# Mutating a minibinder against a Neisseriales surface-adhesin protein E-like domain

The target is a surface-adhesin protein E-like domain-containing protein from Neisseriales.

Target sequence: MTRWSALAAALLAAPPALAADWLVYEAGEALELAIDRDAVWRENGLVHFVNQERFAERRYDKRYNVRYAIRRSEGWADCGRYRYQLVSSSYHSASGRTLYATLFPLQSYNRSWQPVYEGSVADAMLTRVCELGRSAPNKKSPTP

Starting binder sequence: SEQEKYYAQIGEFNPELDALLVELLRGDAAEKEKTKAKMVKVVREVRDYAKENGDKEGEKDAKILFRFLRHQ

Folding the sequences together gives this model.
Amino acid sequence: MTRWSALAAALLAAPPALAADWLVYEAGEALELAIDRDAVWRENGLVHFVNQERFAERRYDKRYNVRYAIRRSEGWADCGRYRYQLVSSSYHSASGRTLYATLFPLQSYNRSWQPVYEGSVADAMLTRVCELGRSAPNKKSPTP
Amino acid sequence: SEQEKYYAQIGEFNPELDALLVELLRGDAAEKEKTKAKMVKVVREVRDYAKENGDKEGEKDAKILFRFLRHQ
């Protein structure tokens, strides 16, 4: 008689509740860029997005005293004018645990729409966001 | 001015909202609703202060943040 028959059941624990669908659109040795396909939707003529930067070597942000491997940024793309506006960023460990987060609209330097220059990282991001947005769900703004 | 002091403080970061946002991103479903309610209250205070002082940009910022919070 053996006691090994139960091992497979323990490995089928419920998946993480907030799994994202990361679509990598640029990858290099130092930095990987992805868009969460589950966070792309249209609303009021804009495209919502969440961008992820994964760094091969941890970065340090002195302002928040945080050493992080992943930065996620949430924002809105105006694909007609080819510009974007960030709403928040969050800083994560390599395993994805949230270490710090901040909101941009209340920061004086980040109150306006950001232009996008050809060949920039933002250009690569917006190209993919706007491609995904053309077939994304159109959401009505939530009301009270 | 009072408005200038407030926005100067939050112009670099807002520690109260940042802490609540970290809590929001870490929390389970029950904790997320409670934390979101606290954040909505803070954003409402920012909106009301901006409105009292004729700060149109601050009112726009608050609208963006309300939209963000509604989707969390």

Every structure and outcome described here is a computed prediction, and none has been measured.

The first trial makes R67→M and R70→K in the binder's third helix. R67 rests on target W76, while R70 touches target P142 and hydrogen-bonds to its backbone. The modelled interaction gets weaker, so the starting design remains the parent sequence. M67 still meets W76, and K70 forms a salt bridge with target E43, but this apparently does not repay the lost backbone bond or the loss of arginine against the tryptophan ring.

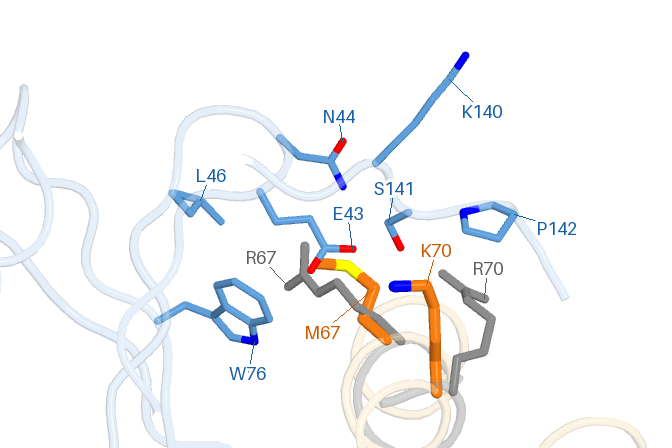
R67→M and R70→K near target E43, W76 and P142, with old side chains gray, new ones orange and target residues blue. In every panel, a dashed line is a polar contact in that particular model; a bond that most other predictions lack is treated as absent in the text.

Trial 2 combines N14→Q in the first helix with D61→S in the third. N14 has no steady contact, while D61 lies against target loop residues P105 and L106 and pairs with R111. The variant is expected to be a stronger binder and becomes the parent sequence. Q14 hydrogen-bonds to the target backbone at L103 and L106, whereas S61 only grazes R111. The longer amide's reach may outweigh the lost salt bridge, though neither mutation is tested alone.

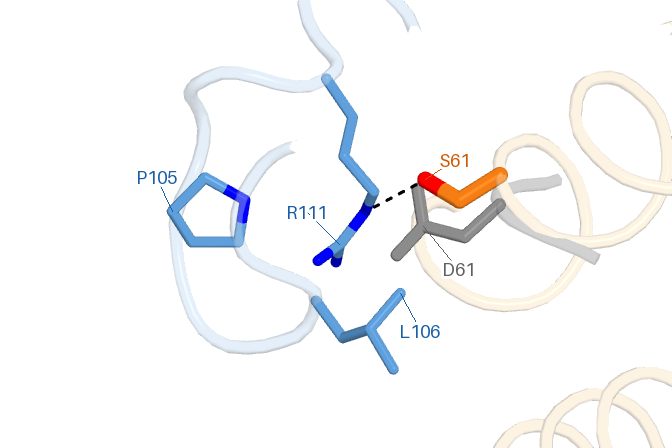
D61→S near target P105, L106 and R111.

Trial 3 introduces G58→D and F68→P in the third helix. G58 just brushes target R111, and F68 packs against the target's E74, V87, S88 and L103, all in strands. The pair is predicted to weaken binding greatly and is dropped. D58 gains a salt bridge to R111, but the binder shifts, bringing P68 against target W41 and W76. Proline removes a broad aromatic surface and probably disturbs the helix too.

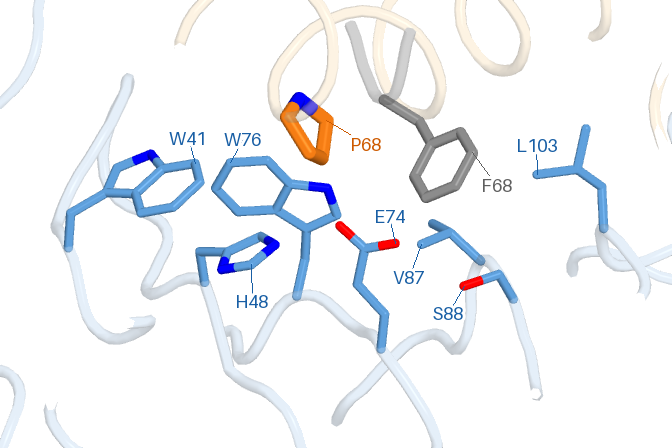
F68→P with target W41, E74, W76, V87 and L103.

Trial 4 makes Y7→E and D18→N in the first helix. Y7 leans on target Q107, and D18 hydrogen-bonds to target T102 and the backbone of L103. The modelled interaction is essentially unchanged, and the parent sequence stays. E7 nearly loses Q107, while N18 keeps the backbone bond and trades the T102 bond for one to target Y100. Similar size and polarity plausibly let asparagine stand in for aspartate.

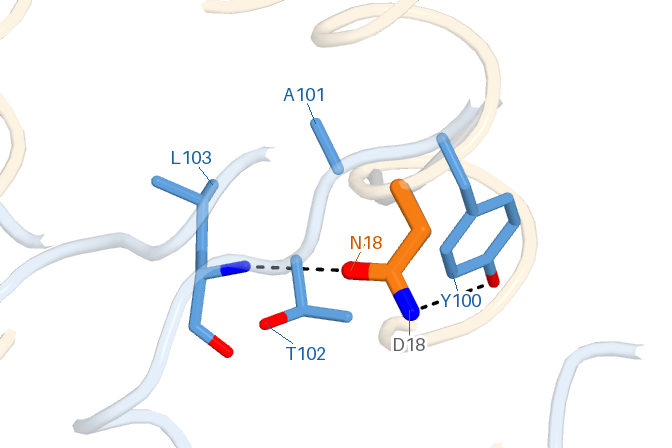
D18→N beside target Y100, T102 and L103.

Trial 5 pairs D18→N with Q14→V, replacing both that aspartate and the glutamine bonded to the target backbone at L103 and L106. The modelled interaction gets stronger, and both mutations enter the parent sequence. V14 packs against target L106 and Q107, while N18 touches target A101 and hydrogen-bonds to Y100, T102 and the L103 backbone. Given trial 4, nonpolar packing by valine is an attractive explanation, but the two mutations may act together.

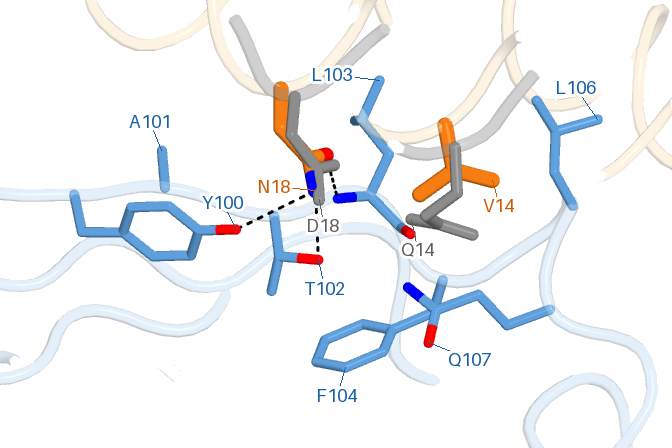
Q14→V and D18→N along target Y100, T102, L103, L106 and Q107.

Trial 6 tests E59→L in the third helix and Q72→K at the binder's tail. E59 has no consistent partner, and Q72 scarcely reaches target E74. Predicted binding holds about level, and neither mutation is kept. L59 still makes no steady contact. K72 forms a salt bridge with E74, perhaps worth little at a mobile chain end where water competes.

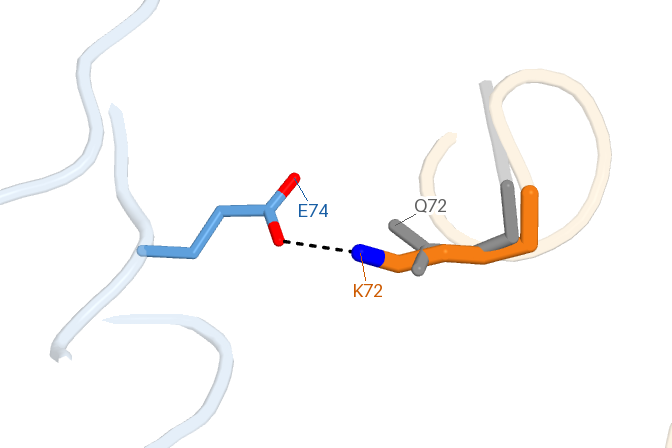
Q72→K beside target E74.

In trial 7, V22→W and L25→A alter the first helix, where V22 contacts target Y100 and A101 and L25 contacts target T98. The variant is expected to be a much weaker binder and is discarded. It cannot be placed reliably on the target, so its contacts are unknown. Tryptophan may be too bulky against the strand, and alanine too short to reach T98.

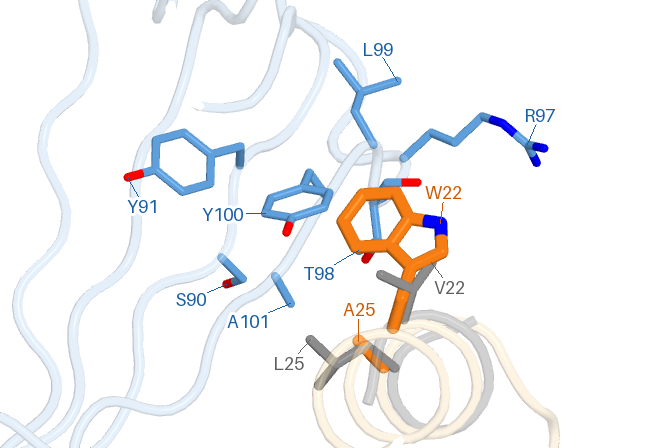
V22→W and L25→A laid onto the parent's pose, near target T98, Y100 and A101.

Trial 8 makes L21→N in the first helix and H71→N in the third. L21 sits on target A101 and L103, while H71 touches target W41 and hydrogen-bonds to E43. These mutations are predicted to weaken binding and are not retained. N21 keeps its neighbours and adds a hydrogen bond to target S88, but N71 loses the E43 bond. That loss, or burying an amide among nonpolar side chains, could be responsible.

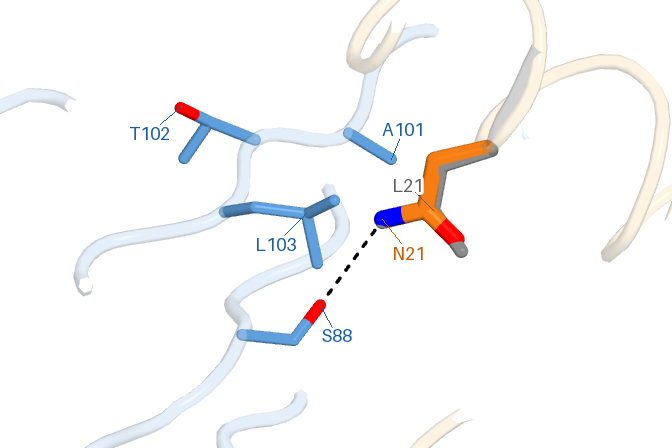
L21→N near target S88, A101 and L103.

Trial 9 applies V22→A and L25→A to the binder residues that cover target Y100, A101 and T98. The modelled interaction gets much weaker, and the parent sequence stands. A22 hardly reaches Y100, A25 has no steady contact, and the binder shifts. Its R26 loses a hydrogen bond to the T98 backbone, and its I64 leaves target P105. Valine and leucine together seem to hold the helix in register.

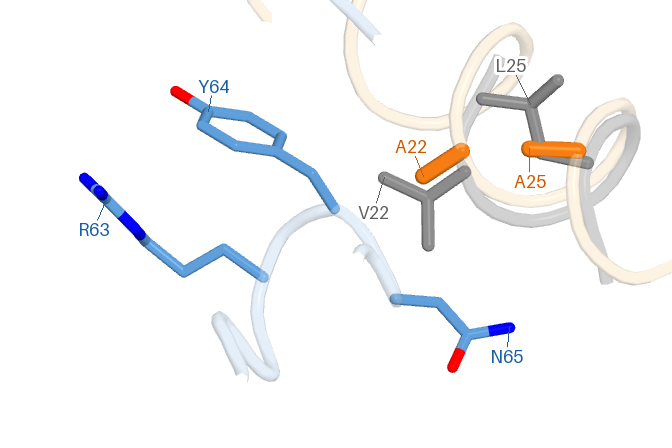
V22→A and L25→A with the old binder laid onto the new pose, showing target R63, Y64 and N65.

Trial 10 makes L17→M and N18→D in the first helix. L17 touches target L103, and N18 bonds to target Y100, T102 and the L103 backbone. The variant is expected to bind about as well as the parent sequence, which is retained. M17 reaches target L106 as well as L103, and D18 keeps the same hydrogen-bond partners. Both replacements appear to preserve the chemistry these sites need.

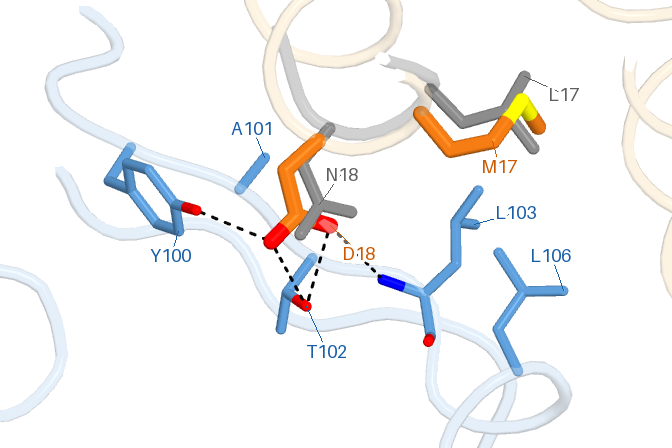
L17→M and N18→D near target Y100, T102, L103 and L106.

Trial 11 places L65→R and R67→Q in the third helix. L65 nestles among target L103, P105 and L106, and R67 lies on target W76. The modelled interaction gets weaker, so both are set aside. R65 exchanges its packing for a hydrogen bond to the backbone of target F104, while Q67 keeps W76 and bonds to target E43. Binder V14 also loses L106. The new polar contacts probably cannot make up for the lost hydrophobic ones.

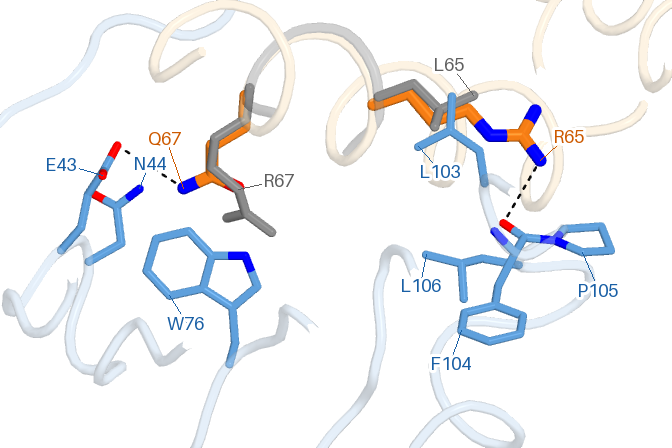
L65→R and R67→Q with target E43, W76, L103, F104, P105 and L106.

Trial 12 makes F68→Q and R70→F. F68 covers target E74, V87, S88 and L103, and R70 touches target P142. Together they are predicted to weaken binding sharply, and neither is carried forward. No dependable bound arrangement emerges, so contacts cannot explain the result. Replacing the ring at 68 with a flexible amide is one plausible cause.

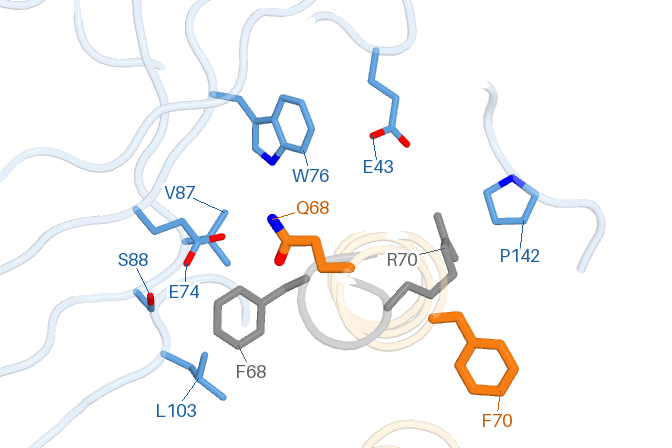
F68→Q and R70→F laid onto the parent's pose, near target E74, V87, L103 and P142.

Trial 13 uses R67→V and F68→I, changing the arginine on target W76 and the phenylalanine on the target's strands. A much weaker binder is expected, and the parent sequence stays. V67 still touches W76, and I68 keeps target E74, V87 and L103 but loses S88. So small a change in contacts hardly explains the outcome. Isoleucine may fit less well than a flat ring, and both new residues are beta-branched, which tends to disfavor a helix.

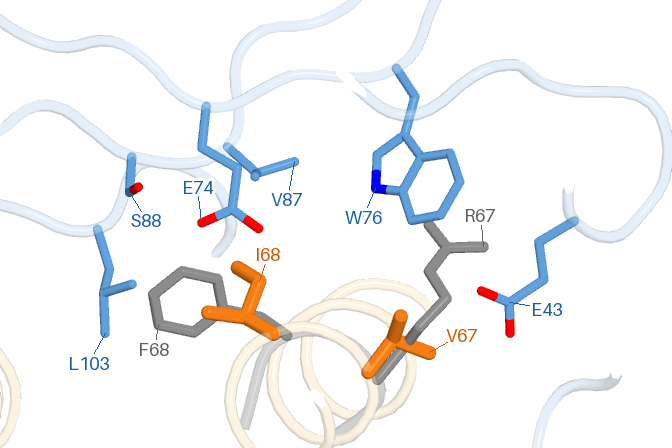
R67→V and F68→I near target E74, W76, V87, S88 and L103.

In trial 14, L25→F and L65→F enlarge the binder leucines that meet target T98 and the target's L103, P105 and L106, respectively. The modelled interaction gets far weaker, and the variant is dropped. F25 adds contacts with target S90 and A101, but F65 retains only L103. Binder S61, which in the parent sequence now touches P105 and bonds to its backbone, loses both contacts. A rigid ring at 65 may fit this loop poorly, although F25 could share the blame.

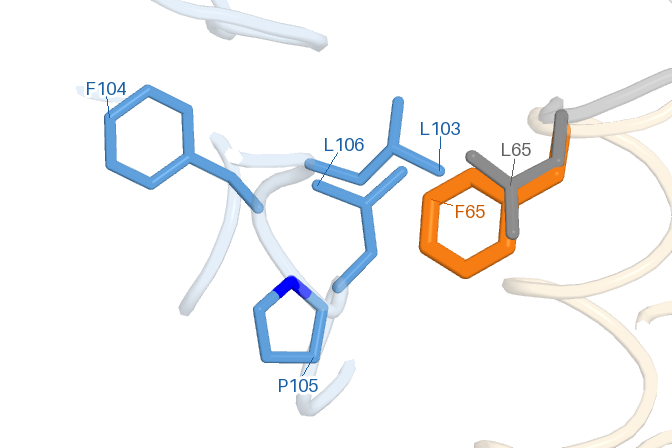
L65→F beside target L103, P105 and L106.

Trial 15 combines F68→K and Q72→K. Both old residues lie by target E74, which Q72 only skims, and F68 also covers target V87, S88 and L103. The combination is predicted to weaken binding greatly and is rejected. The binder's placement is too uncertain to assign contacts. Since Q72→K appears tolerated in trial 6, a charged chain replacing the ring is the likelier cause.

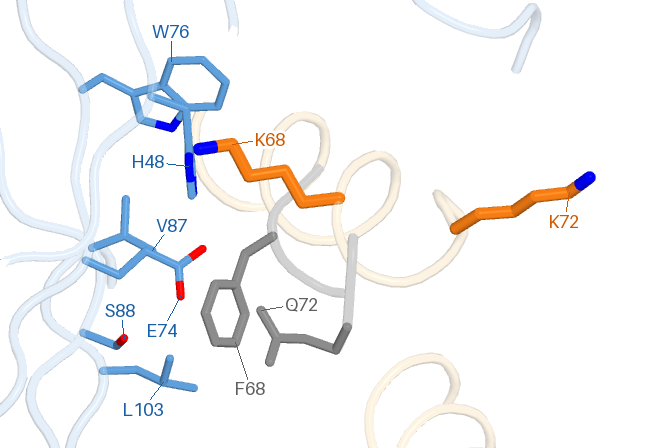
F68→K and Q72→K laid onto the parent's pose, near target E74, V87 and L103.

Trial 16 makes L21→Y and V22→D. L21 contacts target A101 and L103, and V22 contacts target Y100 and A101. The variant is expected to be a far weaker binder and is not kept. Y21 holds its contacts and hydrogen-bonds to target S88, but D22 merely skims the strand, and binder N18 loses its Y100 bond and A101 contact. A carboxylate probably suits this nonpolar spot poorly, and tyrosine's bulk may also displace the helix.

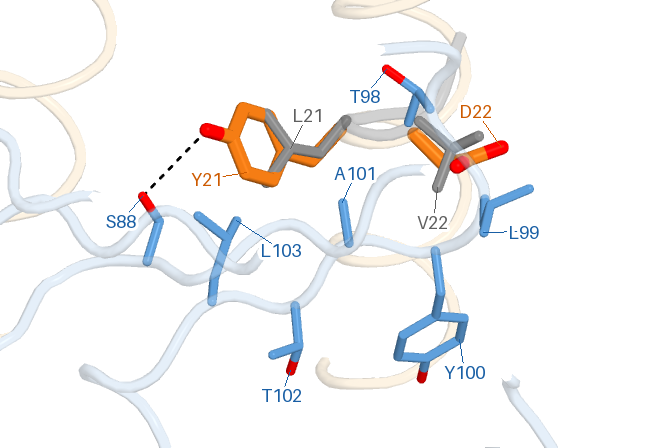
L21→Y and V22→D near target S88, Y100, A101 and L103.

Trial 17 tests I64→T and F68→V in the third helix. I64 spans target V87 and P105, next to the patch under binder F68. The modelled interaction gets much weaker, leaving the parent sequence in place. T64 loses P105, and V68 loses target S88 and L103. Both side chains are likely too small to cover the same surface.

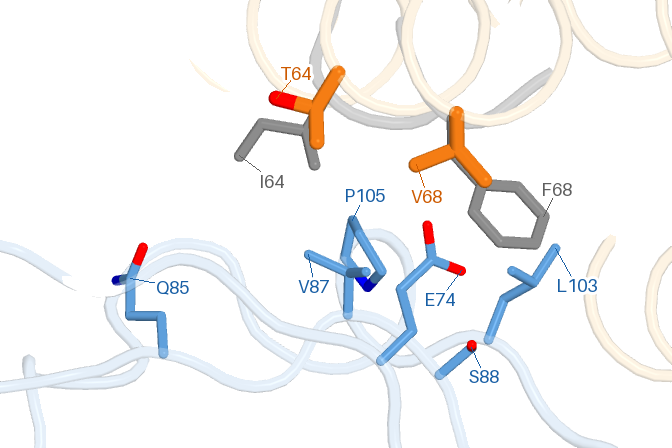
I64→T and F68→V with target V87, S88, L103 and P105.

Trial 18 introduces E57→Y and F68→Y in the third helix. E57 lightly touches target R111, and F68 lies over target E74, V87, S88 and L103. Predicted binding is about the same, and the parent sequence is kept. Y57 meets target Y109, while Y68 preserves all the ring's contacts and adds a hydrogen bond to S88. The aromatic ring seems to be what matters, with no evident gain from the hydroxyl.

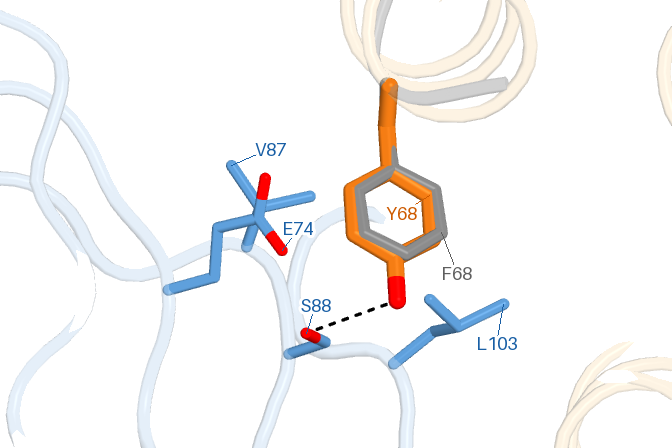
F68→Y near target E74, V87, S88 and L103.

The best design overall is that of trial 5, which differs from the start by N14→V, D18→N and D61→S. It is expected to be a much stronger binder than the starting design, and its interface is predicted with confidence.

Final binder sequence: SEQEKYYAQIGEFVPELNALLVELLRGDAAEKEKTKAKMVKVVREVRDYAKENGDKEGEKSAKILFRFLRHQ

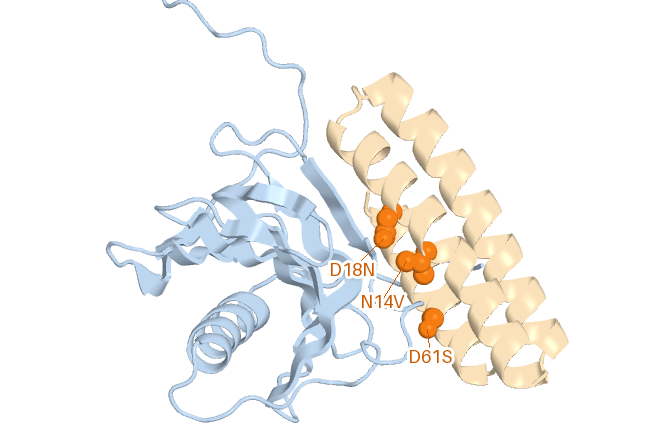
The whole final complex, with the target pale blue, the binder pale orange and side chains that differ from the start as orange spheres.

The predictions favor a binder that lays closely fitted nonpolar side chains from two helices over the target's T98 to Q107 stretch and the neighbouring V87 and S88. On the binder's first helix, they favor valine at 14 against the loop, leucine or methionine at 17, and asparagine or aspartate at 18 to hydrogen-bond with the strand. Aliphatic residues at 21, 22 and 25 continue that surface. On the third helix, they favor serine at 61, isoleucine at 64, leucine at 65 and phenylalanine or tyrosine at 68, with binder R67, R70 and H71 retained against target W76, P142, W41 and E43.

Because the mutations come in pairs, these single-position preferences are inferences. The predictions argue against removing the aromatic ring at binder position 68, shrinking 22 and 25 together, or putting bulky or polar groups at 21, 22 and 65. They also discourage giving up that packing for an added salt bridge or hydrogen bond.